The binder covers a patch of a Geminicoccus VapC family toxin, from a type II toxin-antitoxin system, where two helices run out into loops beside a strand and the amino terminus. The patch offers exposed backbone and nonpolar side chains, bordered by charged residues.

Target: MIPEMQRFLLDTNIVVRWLYQPERIPLDIQDRLRRSVTAPMFSAVTPYELTLKSNIGKLGLDVADLLERLASYGFMELPVRAVHAVEAGRLPLFHRDPFDRLLVAQARIEDCILVTTDTQLAAFDVTVHHVPR

Starting design, a 64-residue minibinder with three helices: NEVEDKAEVFMGMTDEEVLEVIRYYEDEARRSRDGRYAKSAAQFAELLRAAYEERRRILAEQAQ

This is the structural model for those sequences.
Amino acid sequence: MIPEMQRFLLDTNIVVRWLYQPERIPLDIQDRLRRSVTAPMFSAVTPYELTLKSNIGKLGLDVADLLERLASYGFMELPVRAVHAVEAGRLPLFHRDPFDRLLVAQARIEDCILVTTDTQLAAFDVTVHHVPR
Amino acid sequence: NEVEDKAEVFMGMTDEEVLEVIRYYEDEARRSRDGRYAKSAAQFAELLRAAYEERRRILAEQAQ
Repeated sequence: MIPEMQRFLLDTNIVVRWLYQPERIPLDIQDRLRRSVTAPMFSAVTPYELTLKSNIGKLGLDVADLLERLASYGFMELPVRAVHAVEAGRLPLFHRDPFDRLLVAQARIEDCILVTTDTQLAAFDVTVHHVPR
Repeated sequence: NEVEDKAEVFMGMTDEEVLEVIRYYEDEARRSRDGRYAKSAAQFAELLRAAYEERRRILAEQAQ
């Protein structure tokens, strides 16, 4: 029997919770990711979003440290490619956050379940694993 | 640690199933035209092979 090879893409909020506030991720979701044979993934969008929003200094985050910690937890970075950007630009305009649009586009193209606190992203025809706010 | 987590998952799998997962990431590393992704896939495959060896050590200890 071949095991399920489902891949997971964590949005920025979930990446931060995983590293610094794991109690804010339901245990069943933590177990699903931890017990998967696949590497959990974060988008290259995440370090951009964190750096741009300047929240790193308020939370004491160092992006280089964050990336090192993600690697030590076995996370794989999902690079952003032109095909992801074009798809993100083509998504319906009912949701305008460019970071979320890129994440949705990447999840659709790369066939990932998107782990997120935002239930509205499912409207983009992407499979969502919802984490409560 | 991540090796131990994957070793525990592998305890419920046959050798063939484990090797198929490892080969998936080895193939991703070989086929990808993105060098950073290819390196990351190769590193994860190495982690999985270490977990496979750990599974074998656990099974050997349980047999004693």

All structures and binding effects here are computed, and none has been tested by experiment. Each mutant is compared with its parent, the best design so far.

## Mutant 1: p.Leu48Phe

Against the parent, p.Leu48Phe loses on predicted affinity. In binder helix 3, leucine only grazes target Val37, and phenylalanine grazes Val37 and Ala39. Other contacts shift, and binder Lys6 loses its hydrogen bond to the target Arg34 backbone, so the ring may disturb how the binder sits.

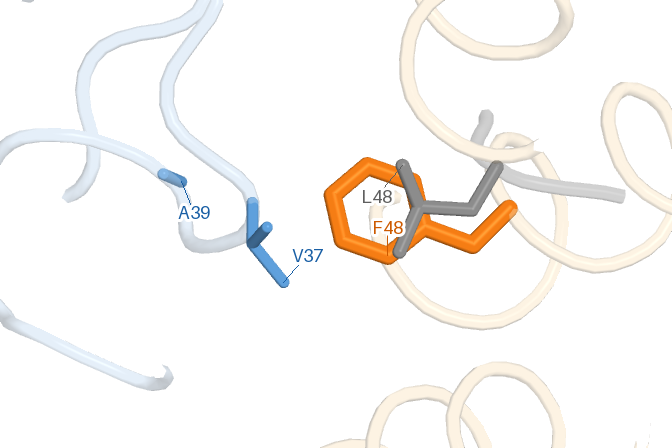
p.Leu48Phe beside target Val37 and Ala39, with the old side chain gray, the new one orange and target residues blue. The close-ups each come from a single predicted structure, whose polar contacts are dashed; the text goes by what most predictions agree on, which may be fewer bonds.

## Mutant 2: p.Tyr25Lys

With p.Tyr25Lys, the binder is expected to bind far less tightly. This helix 2 tyrosine lies against target Thr38 and Met76 and hydrogen-bonds to the Ala39 backbone. The mutant cannot be placed reliably, but a flexible, charged chain is plausibly a poor substitute for a hydroxyl-bearing ring.

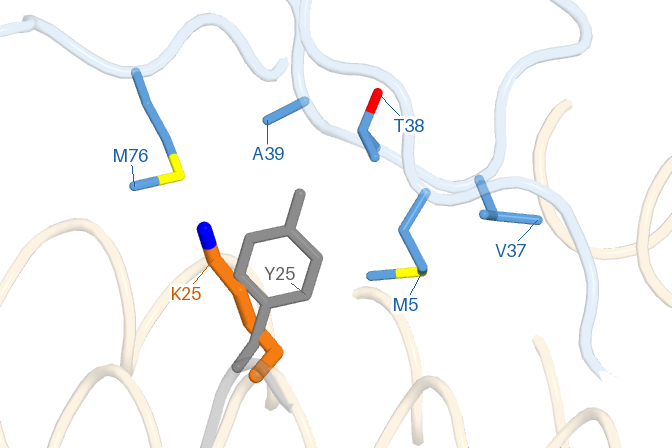
p.Tyr25Lys overlaid on the parent's pose, near target Thr38, Ala39 and Met76.

## Mutant 3: p.Lys6Trp

With p.Lys6Trp applied, predicted binding is greatly reduced. From binder helix 1, lysine donates hydrogen bonds to the backbone of target Arg34 and Ser36, where a helix ends. No dependable complex emerges for tryptophan, so its contacts are unknown.

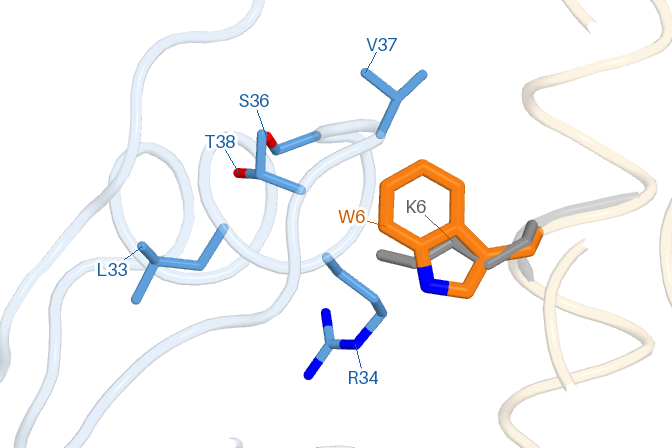
p.Lys6Trp overlaid on the parent's pose, near target Leu33, Arg34 and Ser36.

## Mutant 4: p.Tyr25Trp

The p.Tyr25Trp mutant is predicted to bind less tightly than the parent. Tryptophan still covers target Thr38 and Met76, but its backbone hydrogen bond goes to Val37 instead of Ala39, and binder Met13 leaves target Val37. Aromatic character alone seems insufficient; the reach of tyrosine's hydroxyl probably matters.

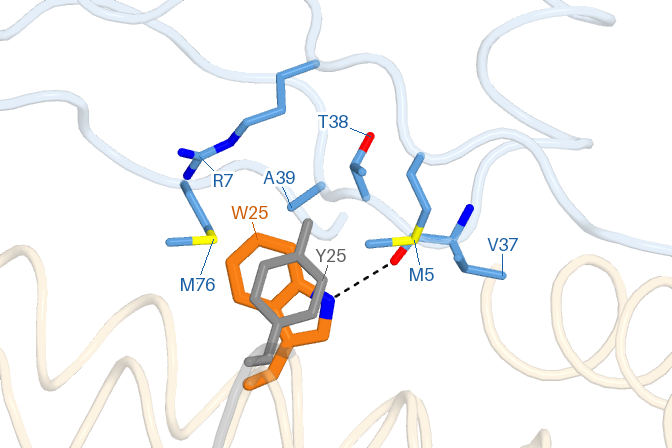
p.Tyr25Trp with target Val37, Thr38, Ala39 and Met76.

## Mutant 5: p.Phe44Trp

Against the parent, p.Phe44Trp wins on predicted affinity. In binder helix 3, phenylalanine rests on target Thr38 and Ala39. Tryptophan keeps both, reaches Val37 and Pro40, and hydrogen-bonds to the Val37 backbone. Its broader ring and NH donor probably explain the gain, and the mutation is carried forward.

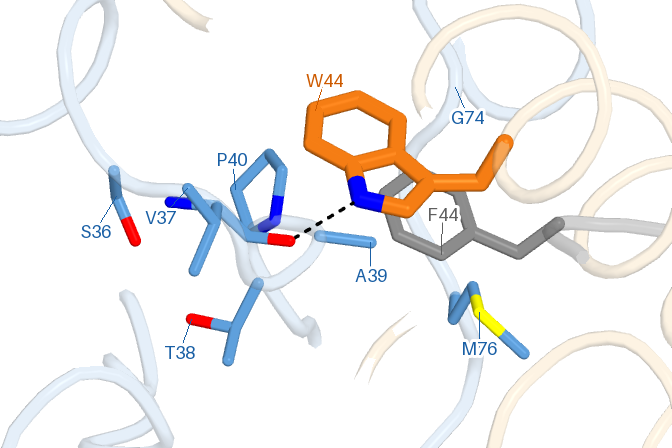
p.Phe44Trp with target Val37, Thr38, Ala39 and Pro40.

## Mutant 6: p.Ala60Arg

With p.Ala60Arg, the binder is expected to bind about as tightly. Neither residue makes lasting contact with the target from the far end of helix 3, and the parent stays.

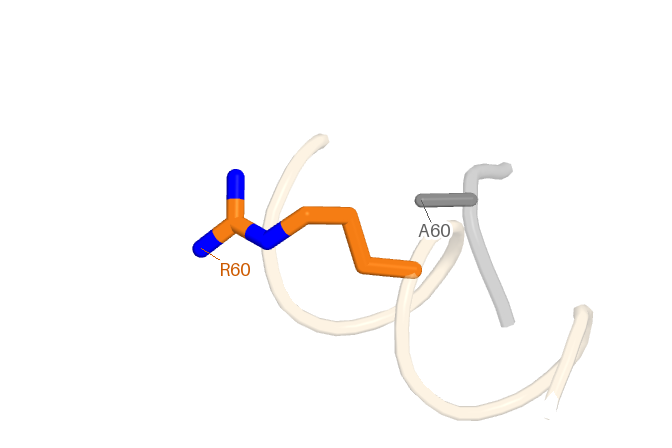
p.Ala60Arg, with no target residue close enough to draw.

## Mutant 7: p.Asp5Ser

With p.Asp5Ser applied, predicted binding is essentially maintained. In binder helix 1, both side chains merely brush target Arg34 and Arg35, suggesting that the negative charge contributes little. Aspartate stays.

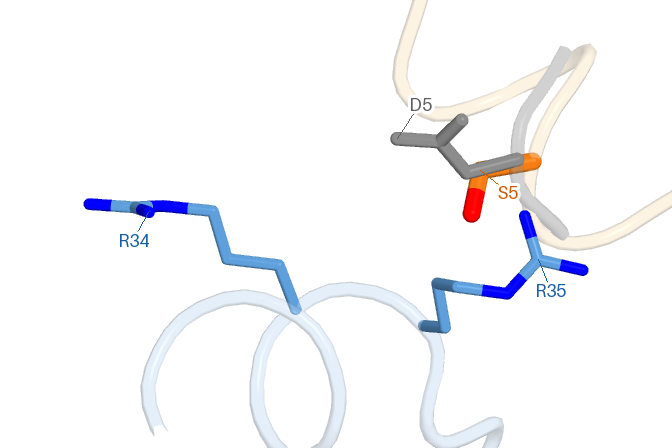
p.Asp5Ser beside target Arg34 and Arg35.

## Mutant 8: p.Tyr37Gln

The p.Tyr37Gln mutant is predicted to bind more tightly than the parent. In binder helix 3, glutamine preserves tyrosine's contact with target Met76, adds Glu77 and hydrogen-bonds to that residue's backbone. A slim amide appears well suited to this strand.

Neighbors may contribute: binder Arg36 meets target Leu67 and binder Lys39 forms a salt bridge with target Glu68, although binder Tyr25 leaves target Met76. The mutation is kept.

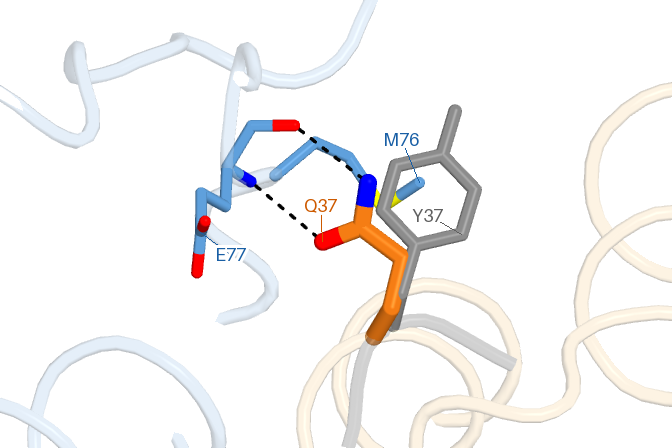
p.Tyr37Gln with target Met76 and Glu77.

## Mutant 9: p.Gln43Asn

The p.Gln43Asn mutant beats the parent on computed affinity. Both amides touch target Ser72 from binder helix 3, but asparagine also hydrogen-bonds to the backbone of target Ala71 and Ser72. Being a methylene shorter probably aligns it with this helix end. This mutant becomes the parent.

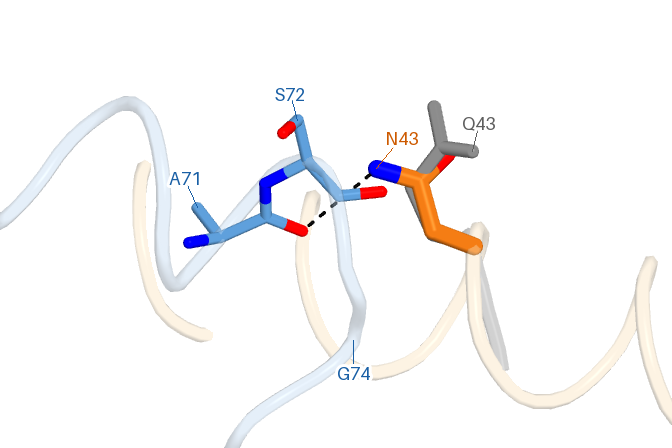
p.Gln43Asn with target Ala71, Ser72 and Gly74.

## Mutant 10: p.Arg36Leu

With p.Arg36Leu, binding is expected to be about as tight. Early in binder helix 3, arginine lies along target Leu67 and Ala71 and forms a salt bridge with Glu77. Leucine exchanges these for contact with target Glu68, so the bridge appears replaceable. The parent is retained.

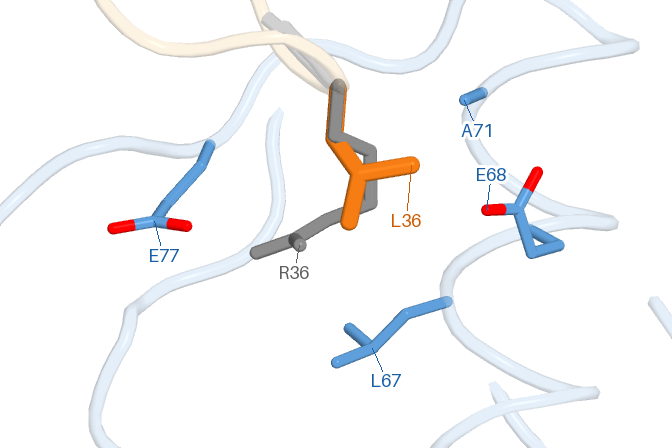
p.Arg36Leu with target Leu67, Glu68, Ala71 and Glu77.

## Mutant 11: p.Phe10Tyr

With p.Phe10Tyr applied, modeled binding is reduced. Either ring in binder helix 1 sits against target Val37, so the contacts do not explain the cost of the hydroxyl.

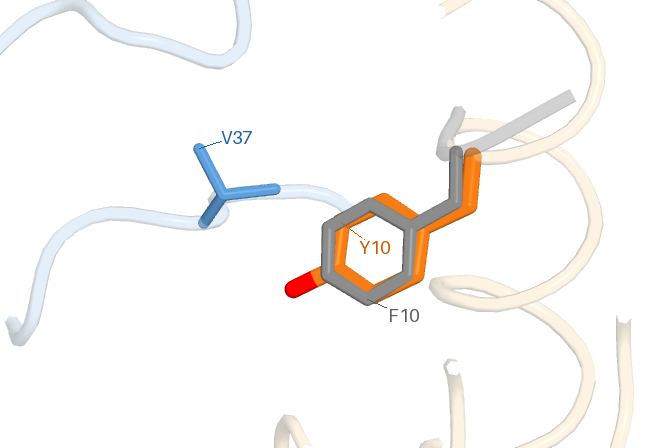
p.Phe10Tyr beside target Val37.

## Mutant 12: p.Lys6Trp

Made in the current parent, p.Lys6Trp is predicted to bind far less tightly. Lysine here hydrogen-bonds to the backbone of target Leu33, Arg34 and Ser36. Tryptophan leans on Arg35 and Ser36 but drops the Leu33 bond, while binder Asp5 loses its packing against target Arg34. Lysine's ammonium group probably caps the carbonyls at this helix end better than a neutral ring can.

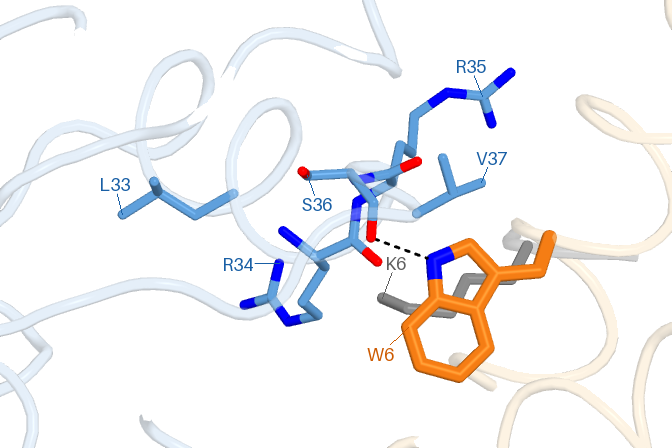
p.Lys6Trp with target Leu33, Arg34, Arg35 and Ser36.

## Mutant 13: p.Val9Ala

Against the parent, p.Val9Ala roughly ties on predicted affinity. In binder helix 1, valine touches target Glu4, Arg35 and Val37; alanine keeps only Arg35. Binder Met13 gains contact with target Val37, perhaps compensating. Valine stays.

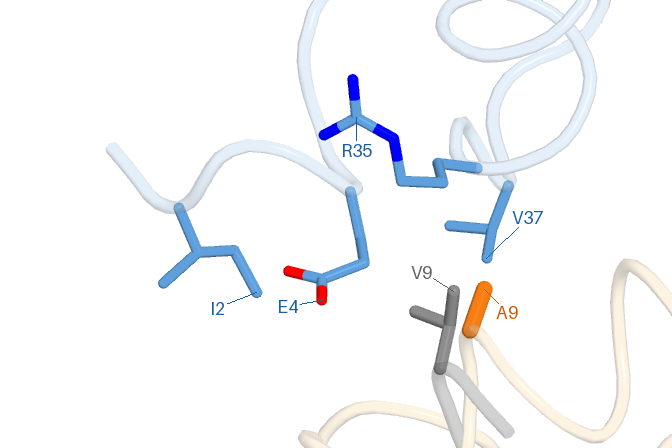
p.Val9Ala with target Glu4, Arg35 and Val37.

## Mutant 14: p.Val21Ala

With p.Val21Ala, the binder is expected to hold about as tightly. In binder helix 2, valine meets target Met5 and Val37, whereas alanine scarcely reaches Val37. This packing seems to add little, and the parent is unchanged.

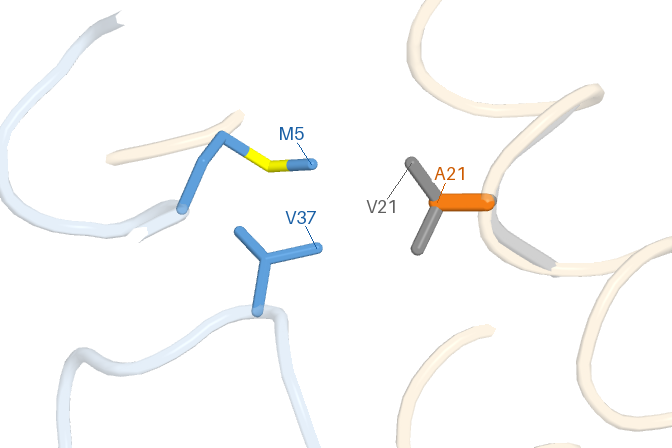
p.Val21Ala beside target Met5 and Val37.

## Mutant 15: p.Trp44Gln

With p.Trp44Gln applied, predicted binding falls sharply. Glutamine keeps the hydrogen bond to the target Val37 backbone and the contact with Ala39, but loses the packing against Val37, Thr38, Pro40 and Gly74. Since the bond survives, much of tryptophan's value probably lies in its broad nonpolar face.

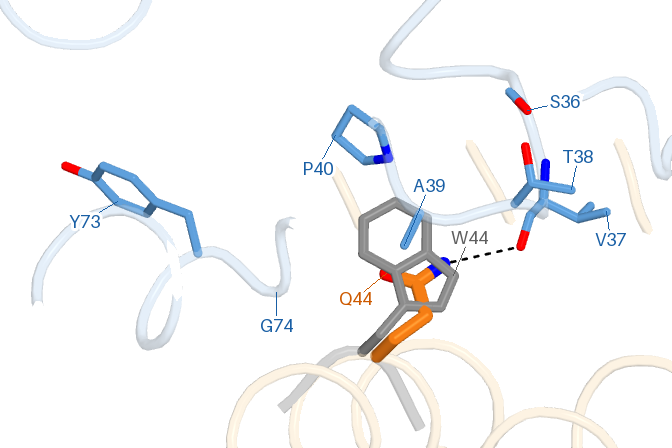
p.Trp44Gln with target Val37, Thr38, Ala39, Pro40 and Gly74.

## Mutant 16: p.Arg36Pro

The p.Arg36Pro mutant is expected to bind far less tightly than the parent. Proline loses target Leu67 and Glu77 and only skims Ala71. Leucine gives up arginine's contacts without penalty, so the likelier cause is proline itself, whose constrained backbone and missing NH may distort the start of binder helix 3.

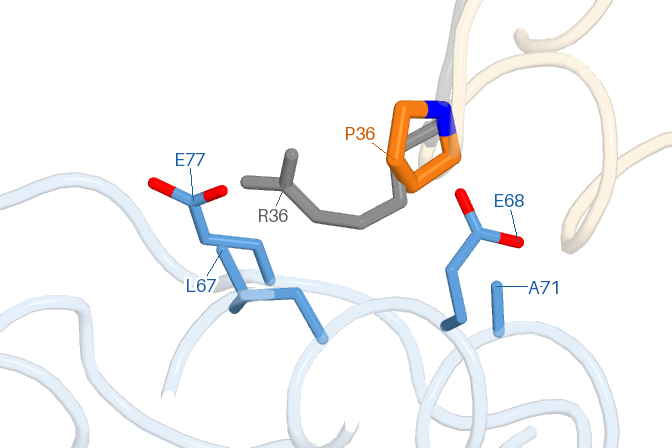
p.Arg36Pro with target Leu67, Ala71 and Glu77.

## Mutant 17: p.Glu2Asp

Against the parent, p.Glu2Asp is about level on computed affinity. At the tip of binder helix 1, either acid makes only glancing contact with target Arg34. Glutamate stays.

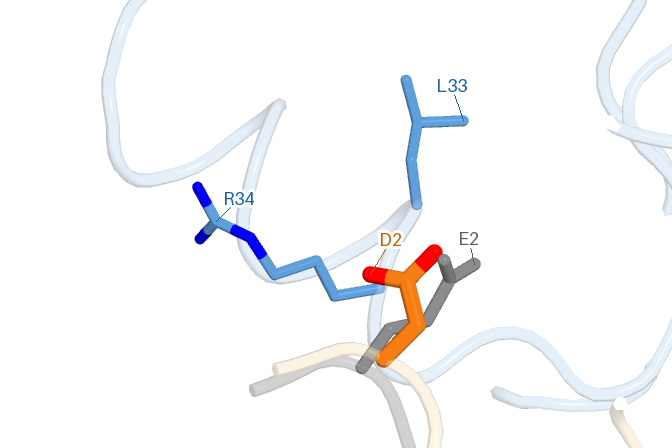
p.Glu2Asp beside target Leu33 and Arg34.

## Mutant 18: p.Asp5Tyr

With p.Asp5Tyr, the binder is expected to bind about as tightly. In this parent, aspartate touches target Arg34 and forms a salt bridge with it; tyrosine instead lies against Arg34 and Arg35. Binder Glu2 takes over the bridge, while binder Lys39 loses its bridge to target Glu68. These exchanges may cancel, and the mutation is not kept.

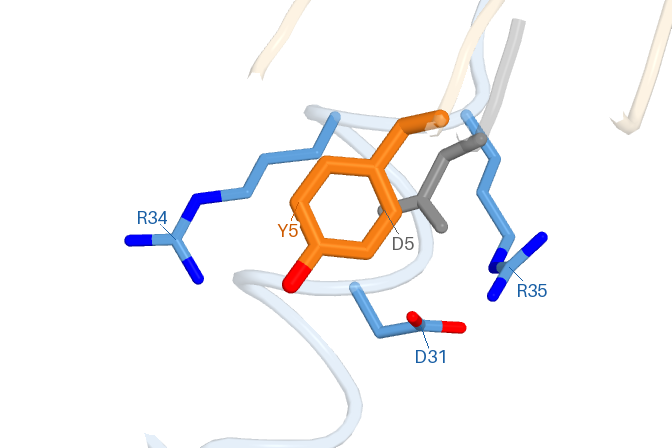
p.Asp5Tyr with target Asp31, Arg34 and Arg35.

## What the predictions favor

The best design combines p.Tyr37Gln, p.Gln43Asn and p.Phe44Trp, and is predicted to bind far more tightly than the starting design.

Final sequence: NEVEDKAEVFMGMTDEEVLEVIRYYEDEARRSRDGRQAKSAANWAELLRAAYEERRRILAEQAQ

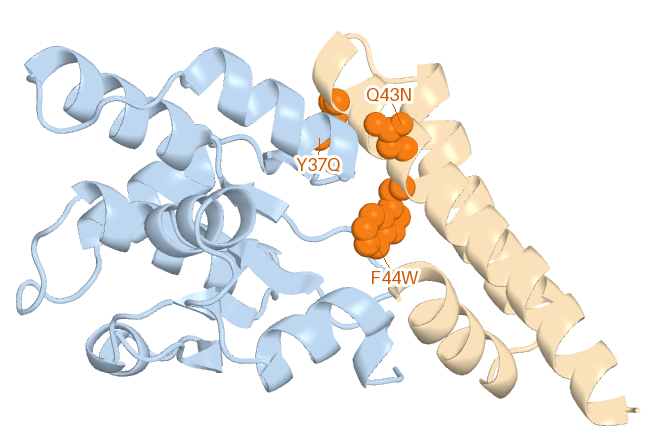
The final complex, with the target pale blue, the binder pale orange and side chains that differ from the start as orange spheres.

The predictions favor side chains that satisfy this target's exposed backbone. Binder Lys6 and Asn43 supply an ammonium group and a short amide to the two helix ends, while binder Gln37 offers a longer amide to the strand. Binder Tyr25 and Trp44 combine hydrogen bonds with aromatic packing on the target loop from Val37 to Pro40.

The salt bridges of binder Asp5 and Arg36 seem replaceable, and binder positions 9 and 21 each tolerate alanine. The models advise against tryptophan at binder position 6, lysine or tryptophan at 25, proline at 36, a ring hydroxyl at 10, phenylalanine at 48, and losing the ring at 44.